# Side-chain changes in a minibinder against a cupin

A phenylalanine on a loop of the target, a cupin from Pseudomonadota, meets several helices of the 80-residue minibinder examined here. All structures are models, and computation, not experiment, decides whether a change strengthens, weakens or maintains binding.

Target sequence: MHEGLPTATASPTCRVLRASDPALAEQGVFYASGISAQTTGATGLSLHRVTIPPGGLARPHLHAAHETAIYALTGTSKVWYGAALEHHEVVAAGDFLYIPAGMPHQPYNDGAEPAVVLVARTDPNTQESVVLLPELDHLHG

Starting binder: SEAERMLERAIRAAYRFLREMIEKLRREGREDLEEIRRDFEEIIRRAREEGWTPEELQLELMAFMKKYDPEGFRNLFARI

The two are predicted to dock like this:
């Protein structure tokens, strides 16, 4: 058996990232990177689990080149969106939220309980392209 | 136990987070780094004593970050 020289790589395969895996548990302190280029070799998407704590308020921002799909697992979060953050929605457990590329938005949780969401994005990298919009910081807090 | 092992793994991740946060705050000229470390160690002591879940530790660390690095806390959610 010729163990020392690797052969040509096999085609990509399915992978399960187990919730009990120590590497995944350690990533879960603030942001769980479930599916990404760095975890599974994904090339076209990522999927993360994010906890928005009570009182969590993002700065207004957009993702210039990537679409986002959100599914709410537990709790309730809220989002302002639009060029001047003039629109508002409530995202309760079981709801889906779509955010197109280039759309200014500001998610937050003003409730007393954590909100847990899955965030899928058409960016496979763990560092997404985020464009902060400081001119909008004052509008809602 | 399994619960204790899961908590200890979360604590290791929390110490990595503290190192990065302290380095960032030191570069920014922060003078309260010892207070920040003491508060962090108290969080870890309580987590162990009271048998917190990793999720309970996560929430306390988010409150800790919000207290000492509010800009960094807000940036956590810019990924959404």
């Amino acid at each position: 058996m010729h163990e020392g020289l690797p052969t040509a790589t096999a085609s990509p395969t399915c992978r399960v990232l187990r919730a009990s895996d120590p590497a995944l548990a350690e990533q879960g302190v603030f942001y769980a990177s479930g599916i990404s280029a760095q975890t599974t070799g994904a090339t076209g998407l990522s999927l993360h689990r994010v906890t928005i704590p009570p009182g969590g308020l993002a700065r207004p921002h957009l993702h210039a080149a990537h679409e986002t799909a959100i599914y709410a697992l537990t709790g309730t979060s809220k989002v302002w969106y639009g060029a001047a953050l003039e629109h508002h929605e409530v995202v309760a457990a079981g709801d889906f939220l779509y955010i197109p590329a280039g759309m200014p938005h500001q998610p937050y949780n003003d409730g007393a309980e954590p909100a847990v969401v899955l965030v899928a994005r058409t960016d496979p990298n763990t560092q997404e392209s985020v464009v902060l919009l400081p001119e909008l910081d004052h509008l809602h807090g | 136990s399994e619960a204790e092992r899961m908590l200890e793994r979360a604590i290791r991740a929390a110490y990595r987070f503290l190192r990065e946060m302290i380095e960032k705050l030191r570069r920014e000229g922060r003078e309260d780094l010892e207070e920040i470390r003491r508060d962090f160690e108290e969080i870890i002591r309580r987590a162990r004593e009271e048998g917190w879940t990793p999720e309970e530790l996560q929430l306390e660390l988010m409150a800790f970050m919000k207290k000492y690095d509010p800009e960094g806390f807000r940036n956590l959610f810019a990924r959404i």

That phenylalanine is the target's Phe30, initially touched by binder residues Phe17, Leu61, Met62 and Leu76. The binder's tail ends in Ile80, which rests against the target's strands. Every change below is made in the binder, on the best design so far.

## Step 1: Leu58

With leucine in place of Gln58, computed binding goes down. From helix 3, the glutamine hydrogen-bonds to the target's Thr51 and Val29 backbone. Leucine touches both residues and Phe30, but its side chain cannot form hydrogen bonds, which probably explains the loss. Gln58 stays.

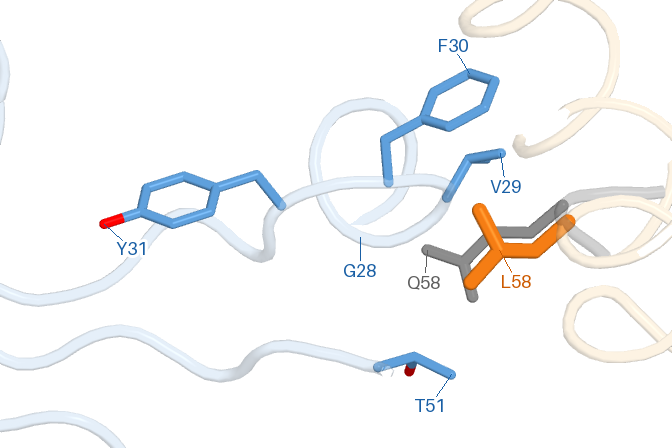
Leucine in place of Gln58 near the target's Val29, Phe30 and Thr51, with the old side chain gray, the new one orange and target residues blue. Throughout, dashed lines are the polar contacts of just the one model drawn; the text goes by what most predictions agree on, which may be fewer bonds.

## Step 2: Gln9, Pro59 and Asp66

Glutamine in place of Arg9, proline in place of Leu59 and aspartate in place of Lys66 come out behind in the prediction. Position 9 trades the target's Pro22 for Ala25, and position 66 loses a marginal contact with Gly55. Proline gives up the leucine's packing on the target's Pro53 and Pro114 and may also distort helix 3, although its share of the loss is unknown. None is kept.

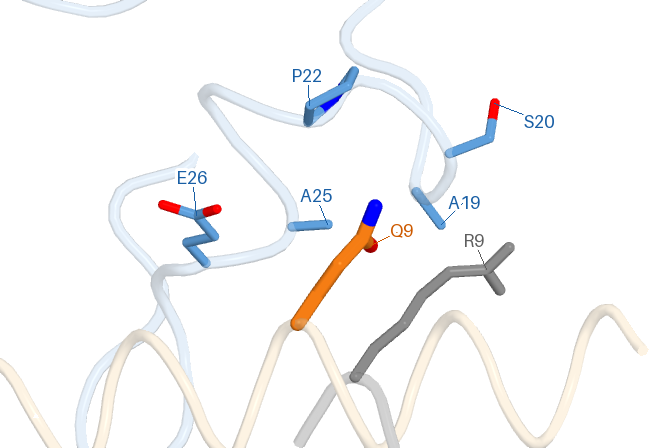
Glutamine in place of Arg9, with the target's Pro22, Ala25 and Glu26.

## Step 3: Lys13, Phe59 and Met77

Computed binding falls sharply with lysine in place of Ala13, phenylalanine in place of Leu59 and methionine in place of Phe77. The model no longer places the binder reliably, so new contacts cannot be read. Previously, Ala13 lay against the target's Glu26, Leu59 against Pro53 and Pro114, and Phe77 against Ile52, Pro53 and Ala58. Crowding at the first two positions or loss of the ring at the third could be responsible. The starting design stands.

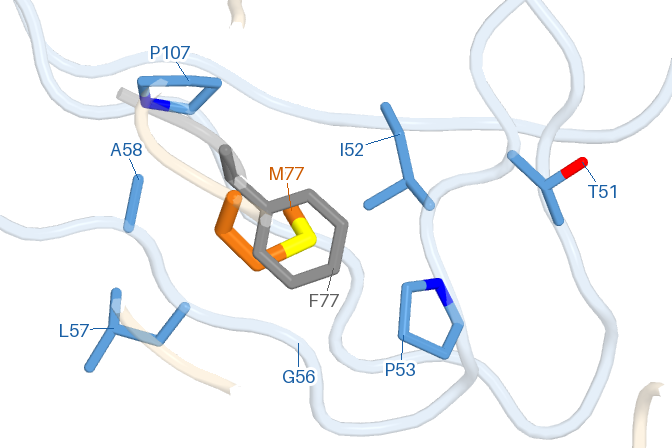
Methionine in place of Phe77, with the target's Ile52, Pro53 and Ala58.

## Step 4: Val54

Valine in place of the binder's Pro54 raises computed binding. The proline, in helix 3, has no lasting contact with the target, whereas valine packs on its Ala25. Elsewhere, binder Ile80 exchanges a backbone hydrogen bond to the target's Arg121 for bonds to His61 and His63. The gain may reflect the new nonpolar contact or a small resettling of the binder. This becomes the best design so far.

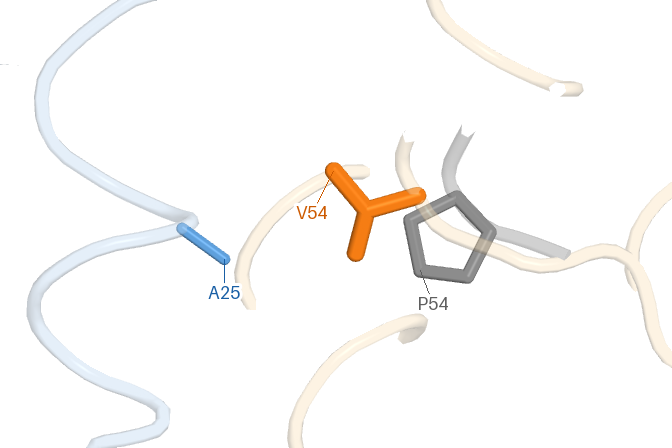
Valine in place of the binder's Pro54, beside the target's Ala25.

## Step 5: Met10

Methionine in place of Ala10 lowers computed binding. The alanine in helix 1 only grazes the target's Ala25, while the longer methionine reaches Val29. Binder Ile80 regains its bond to the target's Arg121 but loses that to His61. These contacts do not explain the decline, and Ala10 is retained.

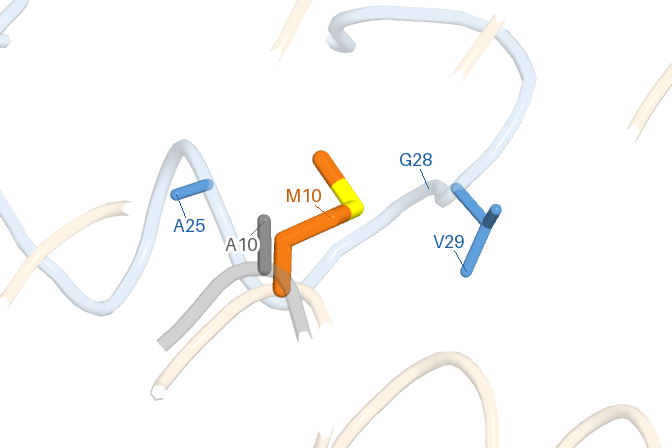
Methionine in place of Ala10, with the target's Ala25, Gly28 and Val29.

## Step 6: Met10, Arg20 and Leu65

The prediction puts methionine in place of Ala10, arginine in place of Glu20 and leucine in place of Met65 behind the best design so far. Met10 again reaches the target's Val29. Position 20 has no stable contact in either form, and position 65 still only brushes Phe30. Binder Met6 and Arg9 lose their holds on the target's Pro22 and Glu26, so helix 1 may have shifted. The set is dropped.

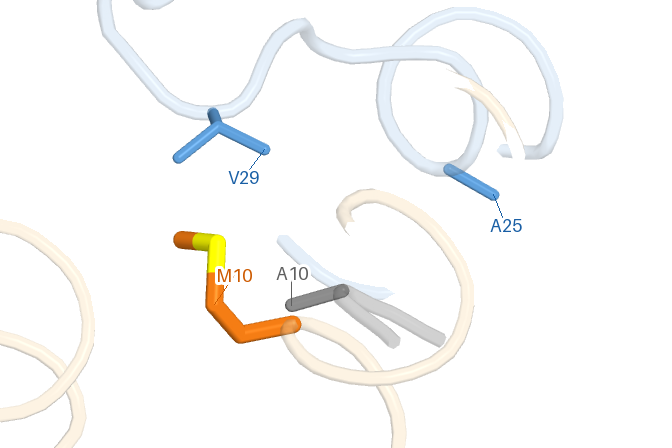
Methionine in place of Ala10, near the target's Ala25 and Val29.

## Step 7: Ala4, Met10 and Met52

Computed binding goes down with alanine in place of Glu4, methionine in place of Ala10 and methionine in place of Trp52. Positions 4 and 52 have no persistent target contact before or after. Met10 packs on the target's Gly28 and Val29, but binder Arg12 and Arg16 lose polar links to Glu26, possibly offsetting contacts gained elsewhere. Nothing is carried forward.

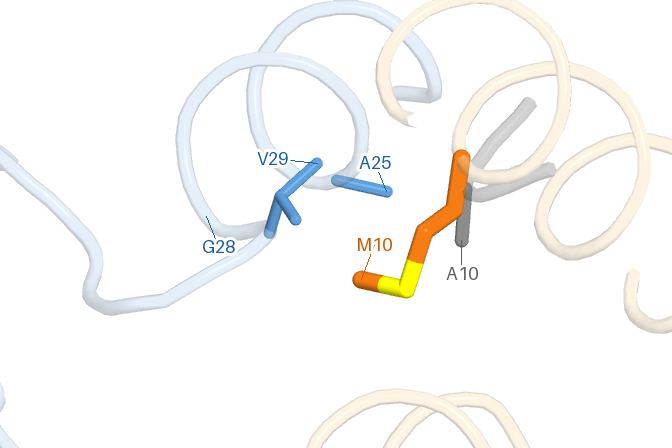
Methionine in place of Ala10, beside the target's Ala25, Gly28 and Val29.

## Step 8: Met9, Gln61 and Phe80

A design with methionine in place of Arg9, glutamine in place of Leu61 and phenylalanine in place of Ile80 comes out behind in the prediction. Uncharged Met9 cannot keep the salt bridge to the target's Glu26, and polar Gln61 moves from Phe30 to Val29. Phe80 retains the packing on the target's Val50, Ile52 and Pro107 and adds Val119, but its backbone bonds to Arg121 instead of His61, His63 and His105. Any of these could contribute, and all are discarded.

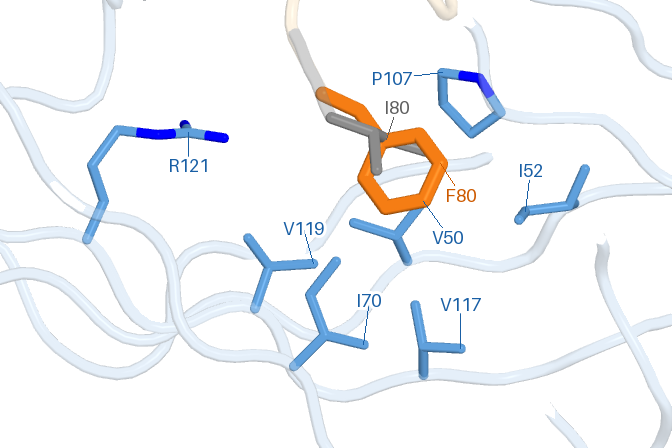
Phenylalanine in place of Ile80, among the target's Val50, Ile52, Pro107 and Val119.

## Step 9: Ala4

Alanine in place of Glu4 leaves computed binding about level. Neither side chain engages the target from this early position in helix 1, so the charge appears dispensable. Glu4 remains.

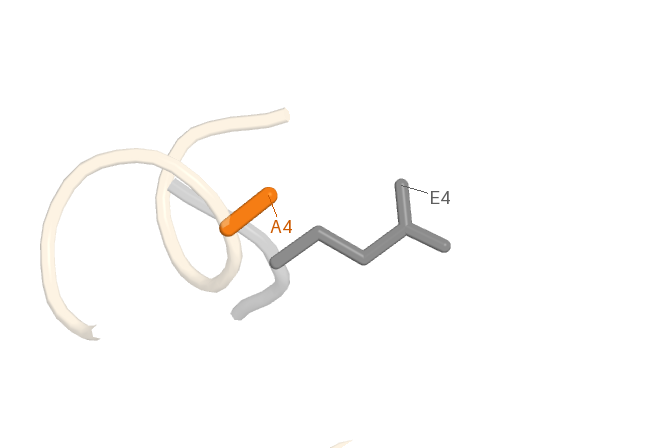
Alanine in place of Glu4, with no target residue near enough to draw.

## Step 10: Gln10

With glutamine in place of Ala10, the design falls behind in the prediction. A faint contact with the target's Ala25 gives way to faint ones with Gly28 and Val29. As in step 6, binder Met6 loses the target's Pro22 and Arg9 its salt bridge to Glu26. A longer side chain here may disturb the neighboring contacts of helix 1. Ala10 stays.

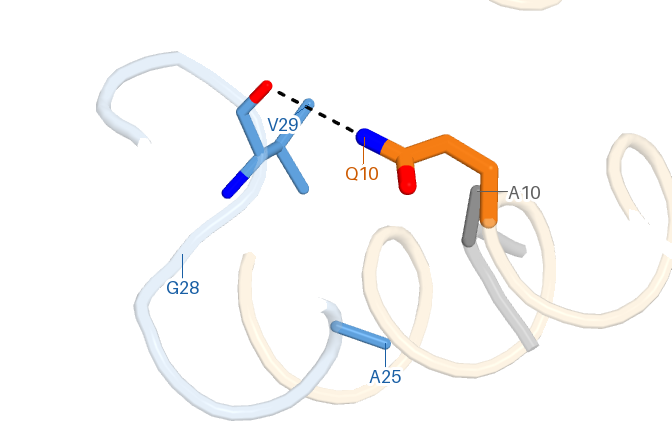
Glutamine in place of Ala10, near the target's Ala25, Gly28 and Val29.

## Step 11: Glu5, Arg6 and Met10

Computed binding goes up substantially with glutamate in place of Arg5, arginine in place of Met6 and methionine in place of Ala10. The old residues at 5 and 6 pack on the target's Pro22, with Met6 also on Ser20 and Ala25; their replacements make no regular contact. Met10 packs on the target's Val29. Binder Arg16 gains a hydrogen bond to the target's Gln27 backbone, Glu55 packs on Pro114 and Gln58 on Thr51, while Arg9 and Arg12 lose their salt bridges to Glu26.

Methionine alone lowered computed binding in step 5, so its effect seems to depend on its neighbors. Releasing the start of helix 1 may let the binder settle into a pose that accommodates it. All three changes enter the best design so far.

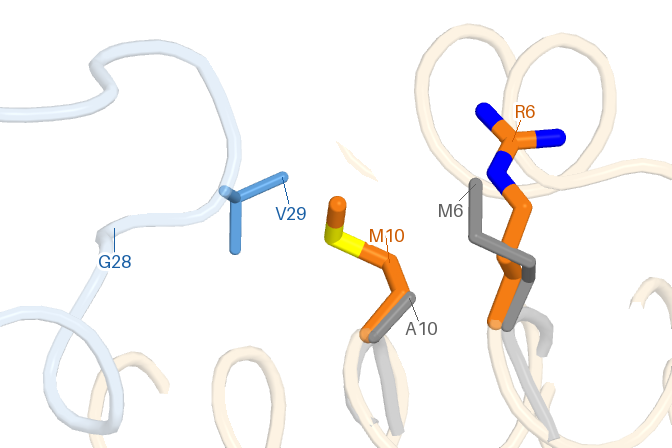
Arginine in place of Met6 and methionine in place of Ala10, with the target's Gly28 and Val29 and the old binder laid onto the new pose.

## Step 12: Lys14, Asn55 and Glu58

Lysine in place of Ala14, asparagine in place of Glu55 and glutamate in place of Gln58 come out far behind in the prediction. Position 14 loses its light touch on the target's Val29, and position 55 leaves Pro114 for Val29. Glu58 hydrogen-bonds to the target's Val29 and Phe30 backbone but leaves Thr51, and binder Met10 loses Val29. Placing a charge against this nonpolar loop may be costly, though that change is not isolated. None is adopted.

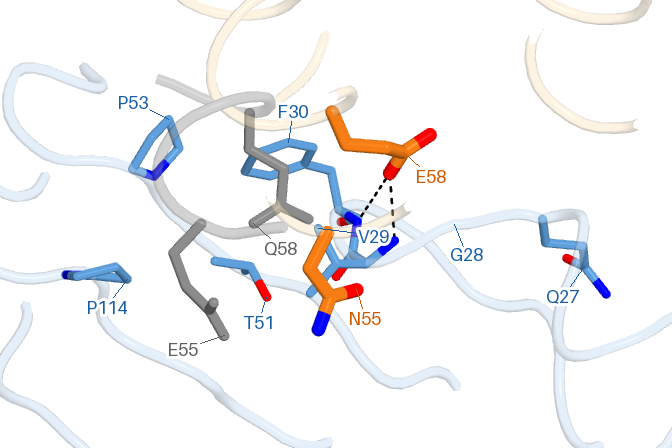
Glutamate in place of Gln58 and asparagine in place of Glu55, with the target's Val29, Phe30, Thr51 and Pro114.

## Step 13: Lys16, Ile55 and Tyr74

Lysine in place of Arg16, isoleucine in place of Glu55 and tyrosine in place of Arg74 cause a large drop in computed binding. Lys16 lacks the arginine's bond to the target's Gln27 backbone and scarcely reaches Glu26, while Ile55 still packs on Pro114. In helix 4, Tyr74 keeps the backbone bond to the target's Arg59, removes the like-charge pairing and adds Leu57, but forfeits a salt bridge to Asp137. The lost polar links plausibly outweigh these gains, and the original residues stay.

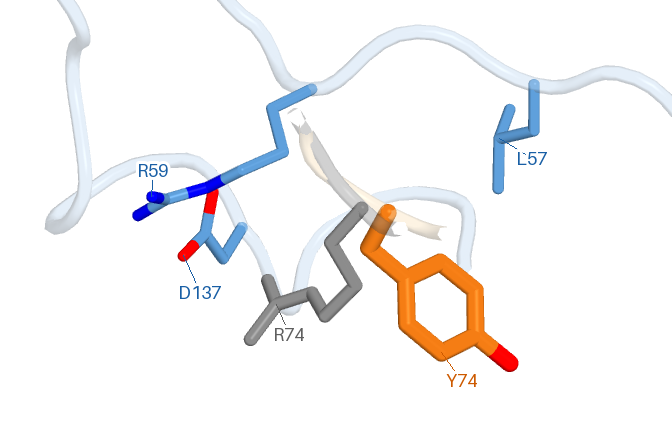
Tyrosine in place of Arg74, with the target's Leu57, Arg59 and Asp137.

## Step 14: Ala4

Computed binding is essentially unchanged by alanine in place of Glu4. As in step 9, neither residue holds on to the target, even with the neighboring positions altered. Glu4 is kept.

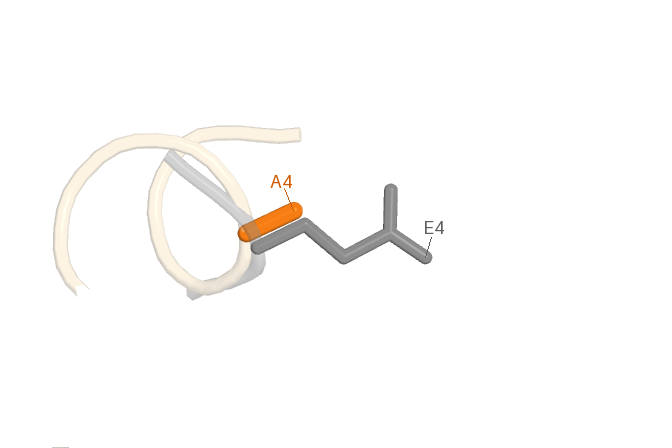
Alanine in place of Glu4, with no target residue within drawing range.

## Step 15: Ala10, Glu75 and Gln79

With alanine in place of Met10, glutamate in place of Asn75 and glutamine in place of Arg79, computed binding goes down steeply. Position 75 turns a hydrogen bond with the target's Arg59 into a salt bridge, but Gln79 loses the arginine's bond to the Thr126 backbone. Ala10 gives up the target's Val29, the start of helix 1 returns to Ser20 and Pro22, and the contacts that binder Arg16 and Glu55 gained in step 11 vanish. This suggests that Met10 supports the newer pose, without separating it from the other changes. The set is not kept.

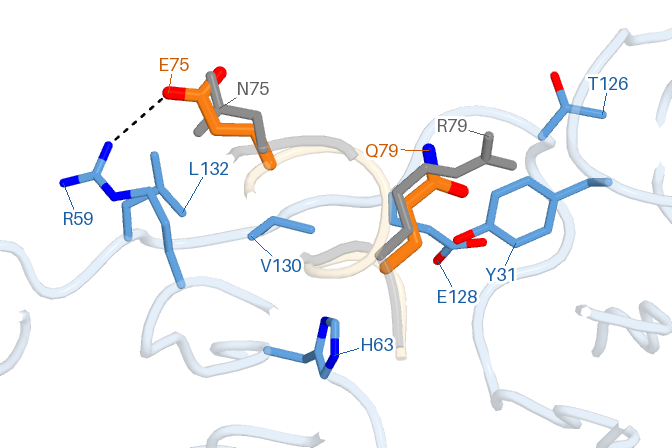
Glutamine in place of Arg79 and glutamate in place of Asn75, with the target's Tyr31, Arg59 and Thr126.

## Step 16: Gly13, Met16 and Asp55

Glycine in place of Ala13, methionine in place of Arg16 and aspartate in place of Glu55 come out behind in the prediction. Glycine gives up the alanine's packing on the target's Gly28 and Val29 and may loosen helix 1. Met16 loses the bond to the target's Gln27 backbone, while Asp55 still meets Pro114. A weaker hold on the loop is a likely cause, and the changes are dropped.

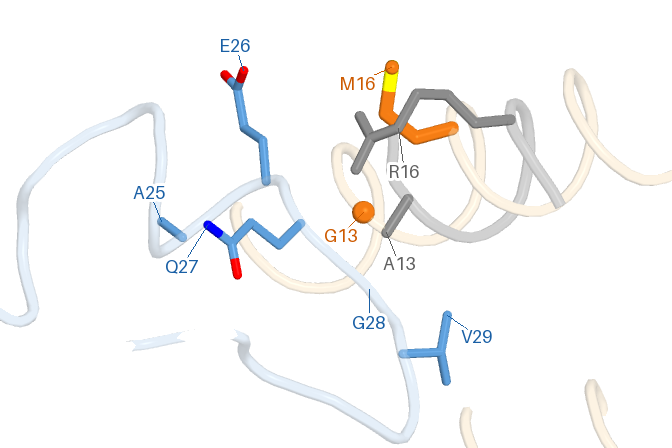
Methionine in place of Arg16 and glycine in place of Ala13, along the target's Ala25 to Val29.

## The final design

The best design overall combines Val54 from step 4 with Glu5, Arg6 and Met10 from step 11. It comes out far ahead of the start in the prediction, with a confidently modelled interface.

Final binder: SEAEERLERMIRAAYRFLREMIEKLRREGREDLEEIRRDFEEIIRRAREEGWTVEELQLELMAFMKKYDPEGFRNLFARI

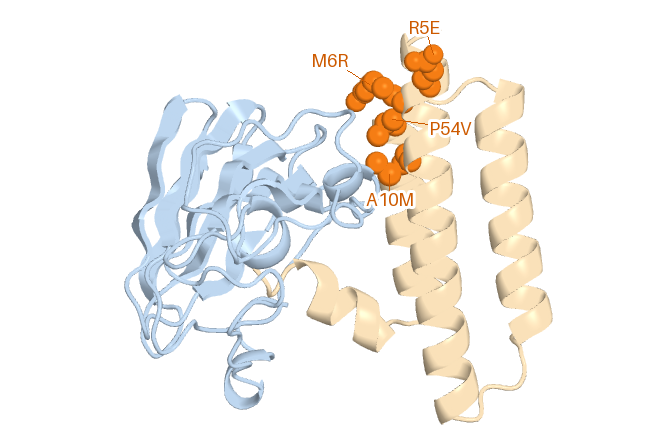
The final complex, with the target pale blue, the binder pale orange and side chains that differ from the start as orange spheres.

## What this target wants from a binder

The predictions favor nonpolar cover for the target's Val29 and Phe30, supplied by binder Met10, Ala13, Phe17, Leu61, Met62 and Leu76. Binder Phe77 spreads an aromatic ring across the target's Phe30, Ile52 and Pro53, and Ile80 fits a branched side chain against Val50, Ile52 and Pro107. Valine is preferred to proline at binder position 54, and Met10 is favored only in the design that also has Glu5 and Arg6.

Polar anchors surround this packing. Neutral Gln58 bonds to the target's Val29 backbone, while arginines at binder positions 16, 74 and 79 reach the target's Gln27 backbone, Asp137 and Thr126 backbone, respectively. The tail's own backbone bonds to the target's His61, His105 and Arg121.

Single changes argue against leucine at binder position 58 and against lengthening Ala10 on its own. Combined changes counsel caution, with less certainty, about a charge at 58, proline at 59, lysine or glycine at 13, and replacing Phe77, Ile80 or the anchoring arginines. At position 4, glutamate and alanine are predicted to serve about equally well.